# A nanobody against an arsenate reductase-like protein

The target was an arsenate reductase-like protein from Spirochaeta thermophila, possibly a single domain of it: MVCIWRCEVNIIVYGTRKCRNTQKAIRFFKERRIPVQFFDLTERPFSPGEARKIAQALGNDVIDTESRLYRERLAFMEVSLEELLLEHPGALRTPVVREGTRITAGYVPEVWSSWFS

The starting nanobody was: QVQLVESGGGSVQAGGSLRLSCAASGKTLRYATFGWFRQAPGKEREGVAALIARGGRTYYADSVKGRFTVSLDNAKNTVYLQMNSLKPEDTALYYCAAFLGVLLDEIRASDFDYWGQGTQVTVSA

This is the structural model for those sequences.
């Protein structure tokens, strides 16, 4: 069956090239022939506006509390969520995946699949 | 993949209270965003409240803020809408809705994939 409008989705994957979950997310979309834009947080940080929106939407869920950076340093500092998003991608629960106004943190392919049905 | 069943609607006098329930079943509900919407006769469906299952963040339309409370019982996978200080203007068919993920902006019906059948709330003067 040919899907006309609703089969054309624009996915943004925010993460880093070394993050295994980010790599797996990119592969997930490509294998399903879903257009995906990779946004490498080590090459370009979130804009302040994006960081604010993501912080408001995801809250603390965007933090990878198991990351070494967070456990060993950032957990002991007064660092805002916005600052983490802008300056500390190693502490984020990458990938952050966006489809239009919908967003997730972490590797959750079952959620992404629900966006295409 | 997600099923939603509302209950708790009915008739009440202005100033009264009702609690709506939305029993949810399905996969990965821990990633769900739940919404309550309502539609009065001759009006467009409007967002009332939303709750993000992860973290428990809530959002309310200005018209119900301070009067309505949305909550989630994770053990029962049930979303509640506690409606206090009800006004005749709250009369509508109330819908529970969900999608998996989180919204970056305002509650809009077009963002929700799964819908219940609705439960009628009637508030008499």
């Amino acid at each position: 069956m040919v899907c006309i409008w609703r089969c054309e989705v624009n996915i943004i994957v925010y993460g880093t090239r070394k993050c295994r979950n980010t790599q797996k997310a990119i592969r997930f979309f490509k294998e399903r022939r879903i257009p995906v834009q990779f946004f490498d947080l080590t090459e370009r940080p979130f804009s302040p506006g994006e960081a604010r929106k993501i912080a408001q939407a995801l809250g603390n869920d965007v933090i990878d509390t198991e990351s070494r950076l967070y456990r060993e340093r950032l957990a002991f500092m007064e660092v805002s969520l916005e600052e983490l998003l802008l300056e500390h991608p190693g502490a984020l629960r990458t990938p952050v995946v966006r489809e239009g106004t919908r967003i997730t943190a972490g590797y959750v392919p079952e959620v992404w699949s629900s966006w295409f049905s | 993949q997600v099923q939603l069943v509302e209950s708790g609607g009915g008739s009440v006098q202005a100033g009264g209270s009702l609690r709506l329930s939305c029993a949810a079943s399905g996969k990965t509900l821990r990633y769900a965003t739940f919404g309550w919407f309502r539609q009065a006769p001759g009006k467009e469906r409007e967002g009332v409240a939303a709750l993000i299952a992860r973290g428990g963040r809530t959002y309310y339309a200005d018209s119900v803020k301070g009067r309505f409370t949305v909550s989630l019982d994770n053990a029962k996978n049930t979303v509640y809408l506690q409606m206090n200080s009800l006004k005749p203007e709250d009369t509508a068919l109330y819908y529970c809705a969900a999608f998996l993920g989180v919204l970056l902006d305002e509650i809009r019906a077009s963002d929700f994939d799964y819908w219940g059948q609705g439960t009628q709330v009637t508030v008499s003067a």

Residues are numbered sequentially along each chain, without an antibody scheme. All structures were computed, and every change in binding is a prediction rather than a measurement.

The site centred on a target strand, Arg102 to Thr104, and the preceding loop residue Thr101. It also took in helical residues from Lys53 to Asp61 and from Glu110 to Trp115. The nanobody's CDR3 paired backbone to backbone with target Thr101 and Ile103, while CDR2 reached target Gln56 and Asp61, and CDR1 lay against target Val108, Glu110 and Val111. Each mutant was made from, and compared with, the best design so far, called the template.

1. Phe112Trp, in CDR3, gave a large predicted loss. The phenylalanine had no stable contact with the target, and the mutant could not be placed reliably, so contacts did not explain the result. The larger ring may have disturbed the loop's own shape.

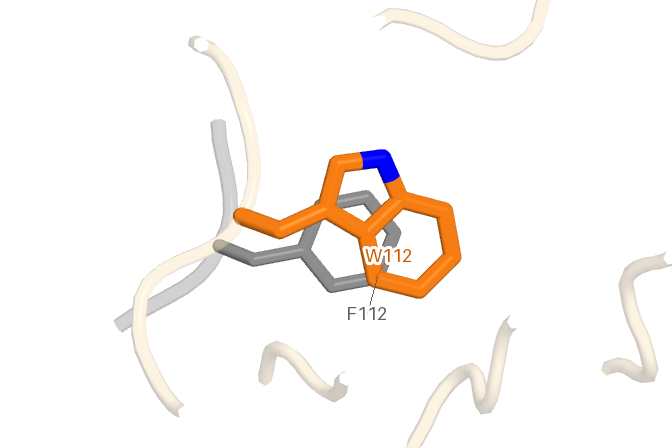
Phe112Trp, with the old side chain gray and the new one orange; target residues, blue in the close-ups, are too distant to appear here. The close-ups each come from a single predicted structure, whose polar contacts are dashed; the text counts only contacts that most of the models share.

2. Leu100Ser, in CDR3, came out far behind in the prediction. The leucine had rested against target Val111 and Ser114, with its backbone hydrogen-bonded to target Trp115. The mutant had no dependable binding mode, suggesting that a small polar group could not replace this nonpolar cover.

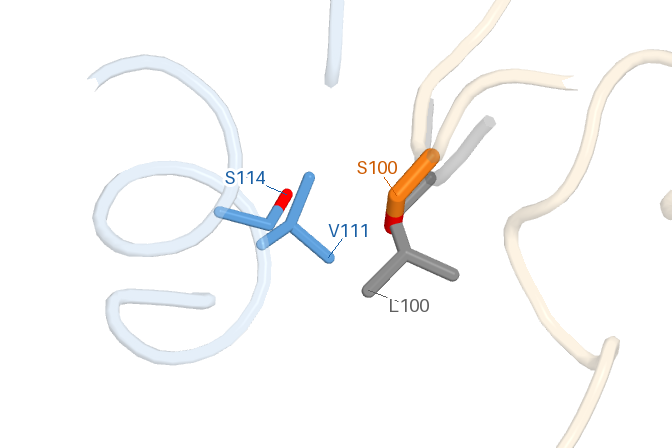
Leu100Ser with target Val111 and Ser114.

3. Arg57Ser, in CDR2, was predicted to weaken binding. The arginine had donated a hydrogen bond to the backbone of target Gln56. Serine was probably too short to reach it, although the mutant's placement was uncertain.

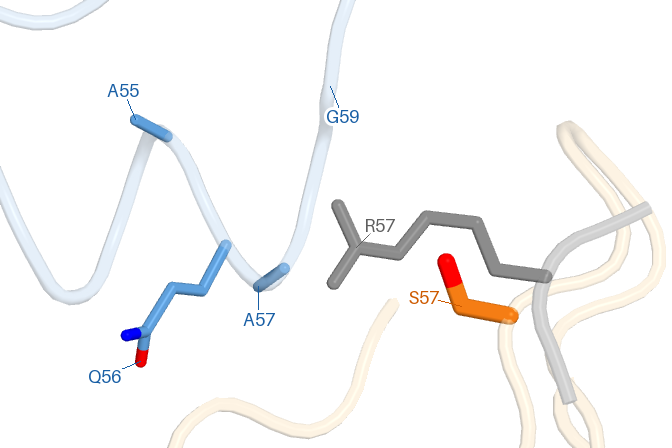
Arg57Ser with target Ala55, Gln56, Ala57 and Gly59.

4. Arg54Phe, in CDR2, was markedly inferior by the score. The arginine had formed a salt bridge with target Asp61, despite lying near the positive charge of target Arg93. No trustworthy complex emerged with phenylalanine; losing the ion pair presumably outweighed any relief from repulsion.

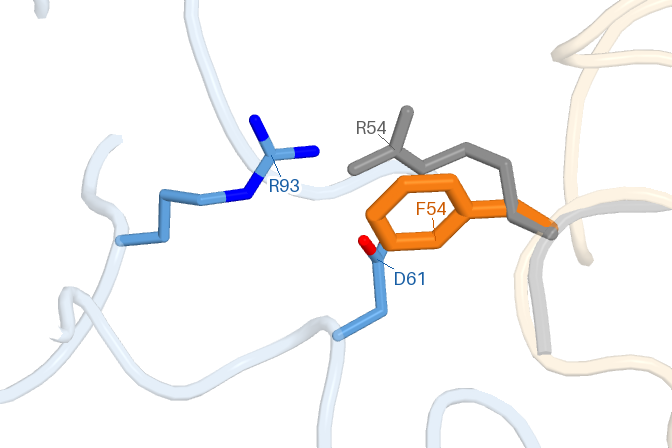
Arg54Phe, laid onto the template's pose, with target Asp61 and Arg93.

5. Asp111Tyr, in CDR3, was predicted to impair binding. The aspartate had hydrogen-bonded to target Thr101 and, through its backbone, to target Arg102. The mutant's contacts could not be assigned with confidence, but an aromatic ring may have been too bulky for this polar spot.

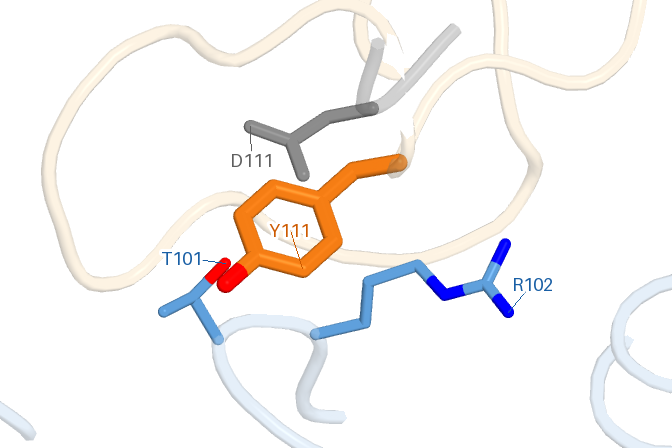
Asp111Tyr with target Thr101 and Arg102.

6. Gly101Phe, in CDR3, brought a large predicted loss. The glycine had only grazed target Ile103, Thr104, Val111 and Trp115, and the mutant found no convincing position. Light contact at a glycine need not signal a cavity: the backbone here probably ran too close to the target to admit a ring.

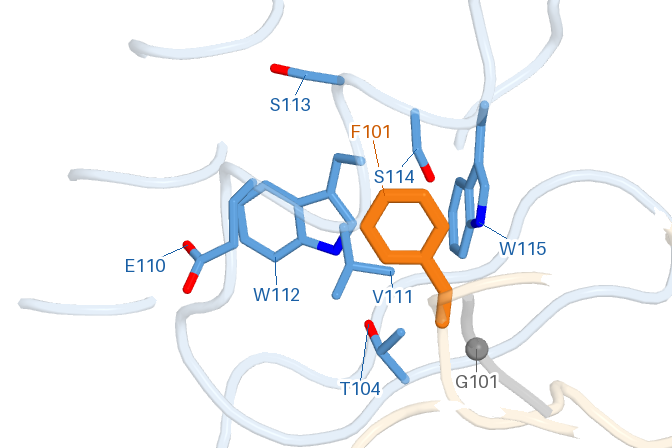
Gly101Phe, laid onto the template's pose, with target Thr104 and Glu110 through Trp115.

7. Phe99Trp, in CDR3, fell far behind the template in the prediction. The phenyl ring had lain against target Arg102, a favorable kind of pairing between an aromatic group and a cation. With tryptophan the complex became uncertain, perhaps because the wider ring did not fit.

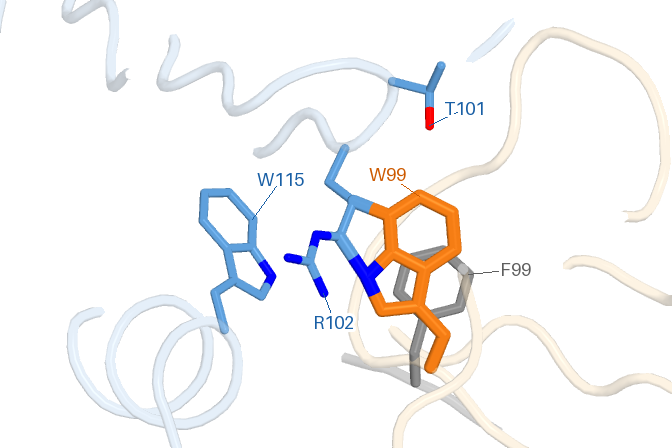
Phe99Trp with target Thr101, Arg102 and Trp115.

8. Phe99Tyr was predicted to weaken binding greatly. It added only a hydroxyl to the ring that had met target Arg102, yet the mutant could not be positioned reliably. Together with the tryptophan result, this suggested little room for extra size or polarity.

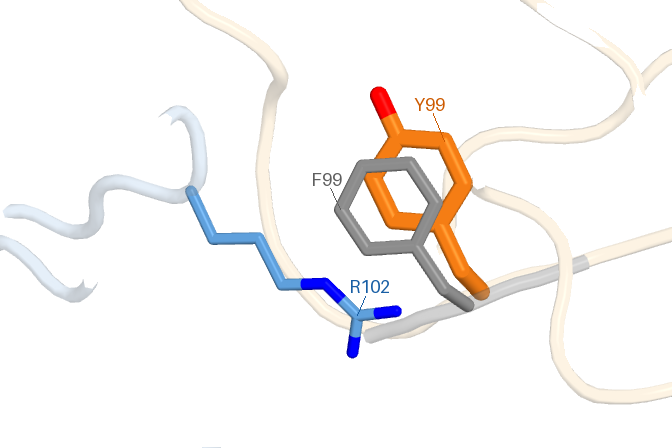
Phe99Tyr with target Arg102.

9. Val102Asn, in CDR3, gave a large predicted gain and became the template. The valine had touched target Ala57 and Leu58 and paired its backbone with that of target Ile103. Asparagine kept the pairing and the Leu58 contact, packed against Ile103, and hydrogen-bonded to the backbone of Ala57. Its amide plausibly helped by anchoring a strand-bound residue to the helix as well. Elsewhere, binder Tyr31, Arg108 and Asp111 gained packing against target Glu110, Thr101 and Arg102, respectively, while binder Thr28 left target Glu110 and binder Leu103 left target Thr101.

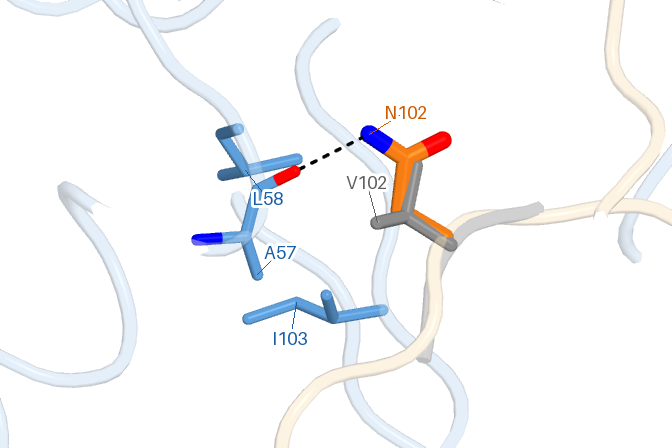
Val102Asn with target Ala57, Leu58 and Ile103.

10. Arg57Leu was far inferior to the new template by the score. The arginine had both packed against target Gln56 and hydrogen-bonded to its backbone, whereas leucine only packed against target Gln56 and Ala57. As with serine, the likely deficit was a long side chain able to donate a hydrogen bond.

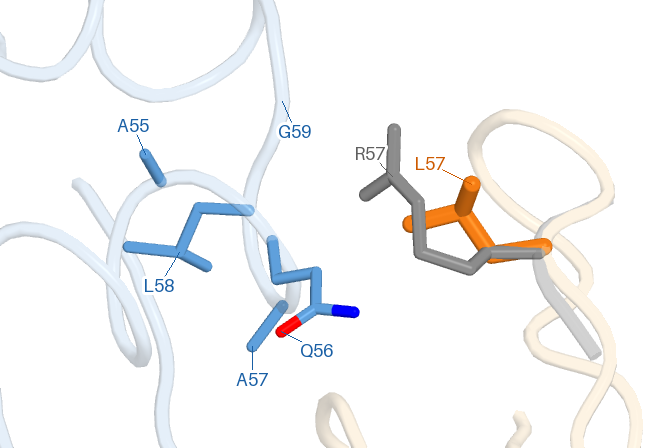
Arg57Leu with target Ala55 through Gly59.

11. Asp111Ser was predicted to improve binding and joined Val102Asn in the template. Serine preserved the hydrogen bond to target Thr101 and both the backbone bond and packing with target Arg102, while removing a negative charge near target Glu99. Binder Leu104 also gained contact with target Ala57, and binder Asp105 with target Lys53. Relief of repulsion was a likely cause, but tyrosine had also removed the charge in the earlier template, so small size probably mattered too.

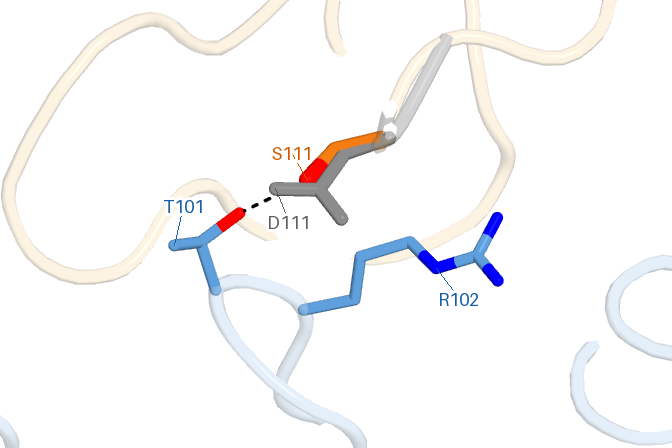
Asp111Ser with target Thr101 and Arg102.

12. Leu100Val was predicted to impair binding severely. Valine retained leucine's contacts with target Val111, Ser114 and Trp115, although binder Ser111 no longer packed against target Arg102. So modest a difference hardly explained the outcome; the shorter side chain may have fitted the helix less closely.

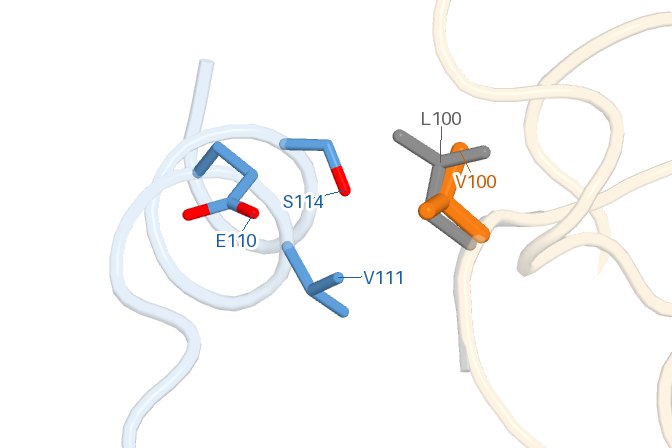
Leu100Val with target Glu110, Val111 and Ser114.

13. Asp113Ser, in CDR3, came out about level in the prediction and was not kept. A salt bridge with target Arg102 gave way to a hydrogen bond with the same residue, suggesting that a neutral polar partner could serve about as well.

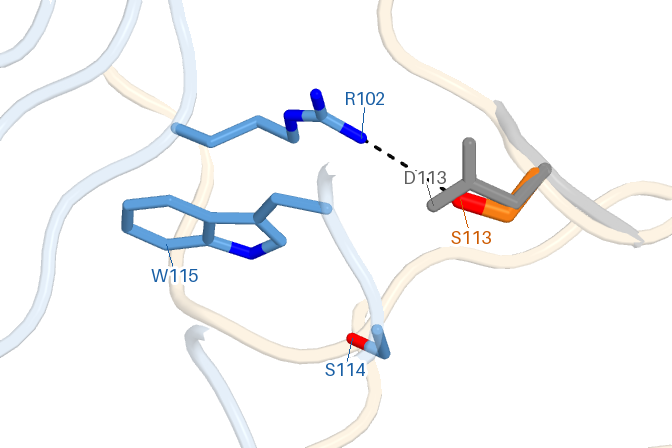
Asp113Ser with target Arg102, Ser114 and Trp115.

14. Arg108Lys, in CDR3, left predicted binding essentially unchanged, and the template retained arginine. Both long, basic side chains leaned on target Thr101, a contact that apparently did not require the guanidinium group.

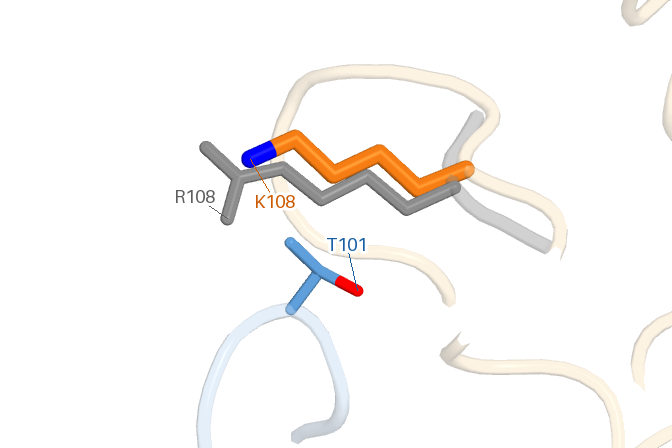
Arg108Lys with target Thr101.

15. Leu100Ile produced a large predicted loss. Like leucine, isoleucine met target Val111 and Ser114 and made the backbone bond to target Trp115, so the contacts offered no explanation. Since serine and valine had also fallen far behind, the position seemed to need both leucine's nonpolar bulk and its branch point farther from the backbone.

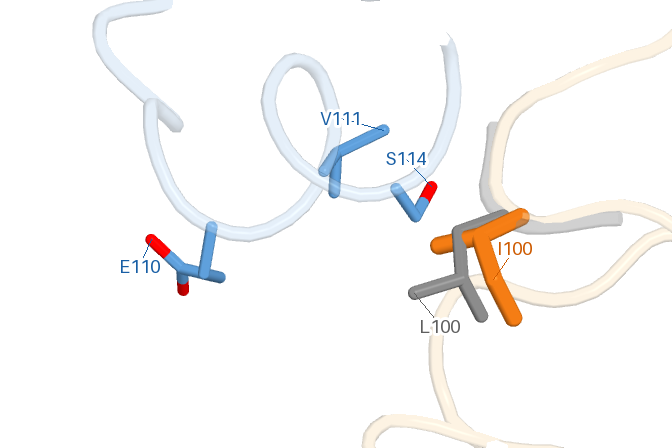
Leu100Ile with target Glu110, Val111 and Ser114.

The best design carried Val102Asn and Asp111Ser, had a confidently modelled interface, and came out far ahead of the starting nanobody in the prediction: QVQLVESGGGSVQAGGSLRLSCAASGKTLRYATFGWFRQAPGKEREGVAALIARGGRTYYADSVKGRFTVSLDNAKNTVYLQMNSLKPEDTALYYCAAFLGNLLDEIRASSFDYWGQGTQVTVSA

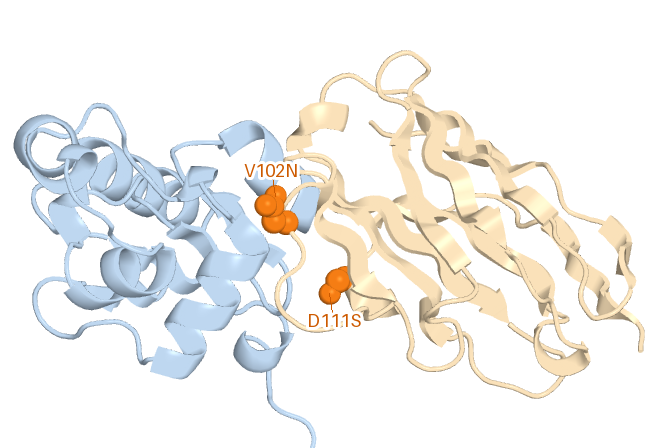
The final complex, with the target pale blue, the nanobody pale orange and the side chains introduced by Val102Asn and Asp111Ser as orange spheres.

Against this target, the predictions favored a CDR3 that paired the backbone of its residues 102 and 104 with target Ile103 and Thr101. Binder Leu104, never varied, also packed between that stretch and the helix bearing target Lys53, Ile54 and Ala57. The preferred side chains were an amide at binder position 102, reaching the backbone of target Ala57, and a small, neutral hydrogen-bonding group at binder position 111, near target Glu99.

The predictions also favored keeping binder Phe99 against target Arg102, Gly101 free of bulk, and Leu100 against target Val111 and Ser114. In CDR2 they preferred arginines at positions 54 and 57, facing target Asp61 and Gln56, although Arg57 showed only packing in the final model. Binder positions 108 and 113 tolerated lysine and serine, respectively. The changes to avoid, by prediction, were replacing either CDR2 arginine, introducing new or larger rings at binder positions 99, 101, 111 and 112, and exchanging Leu100 even for a close relative.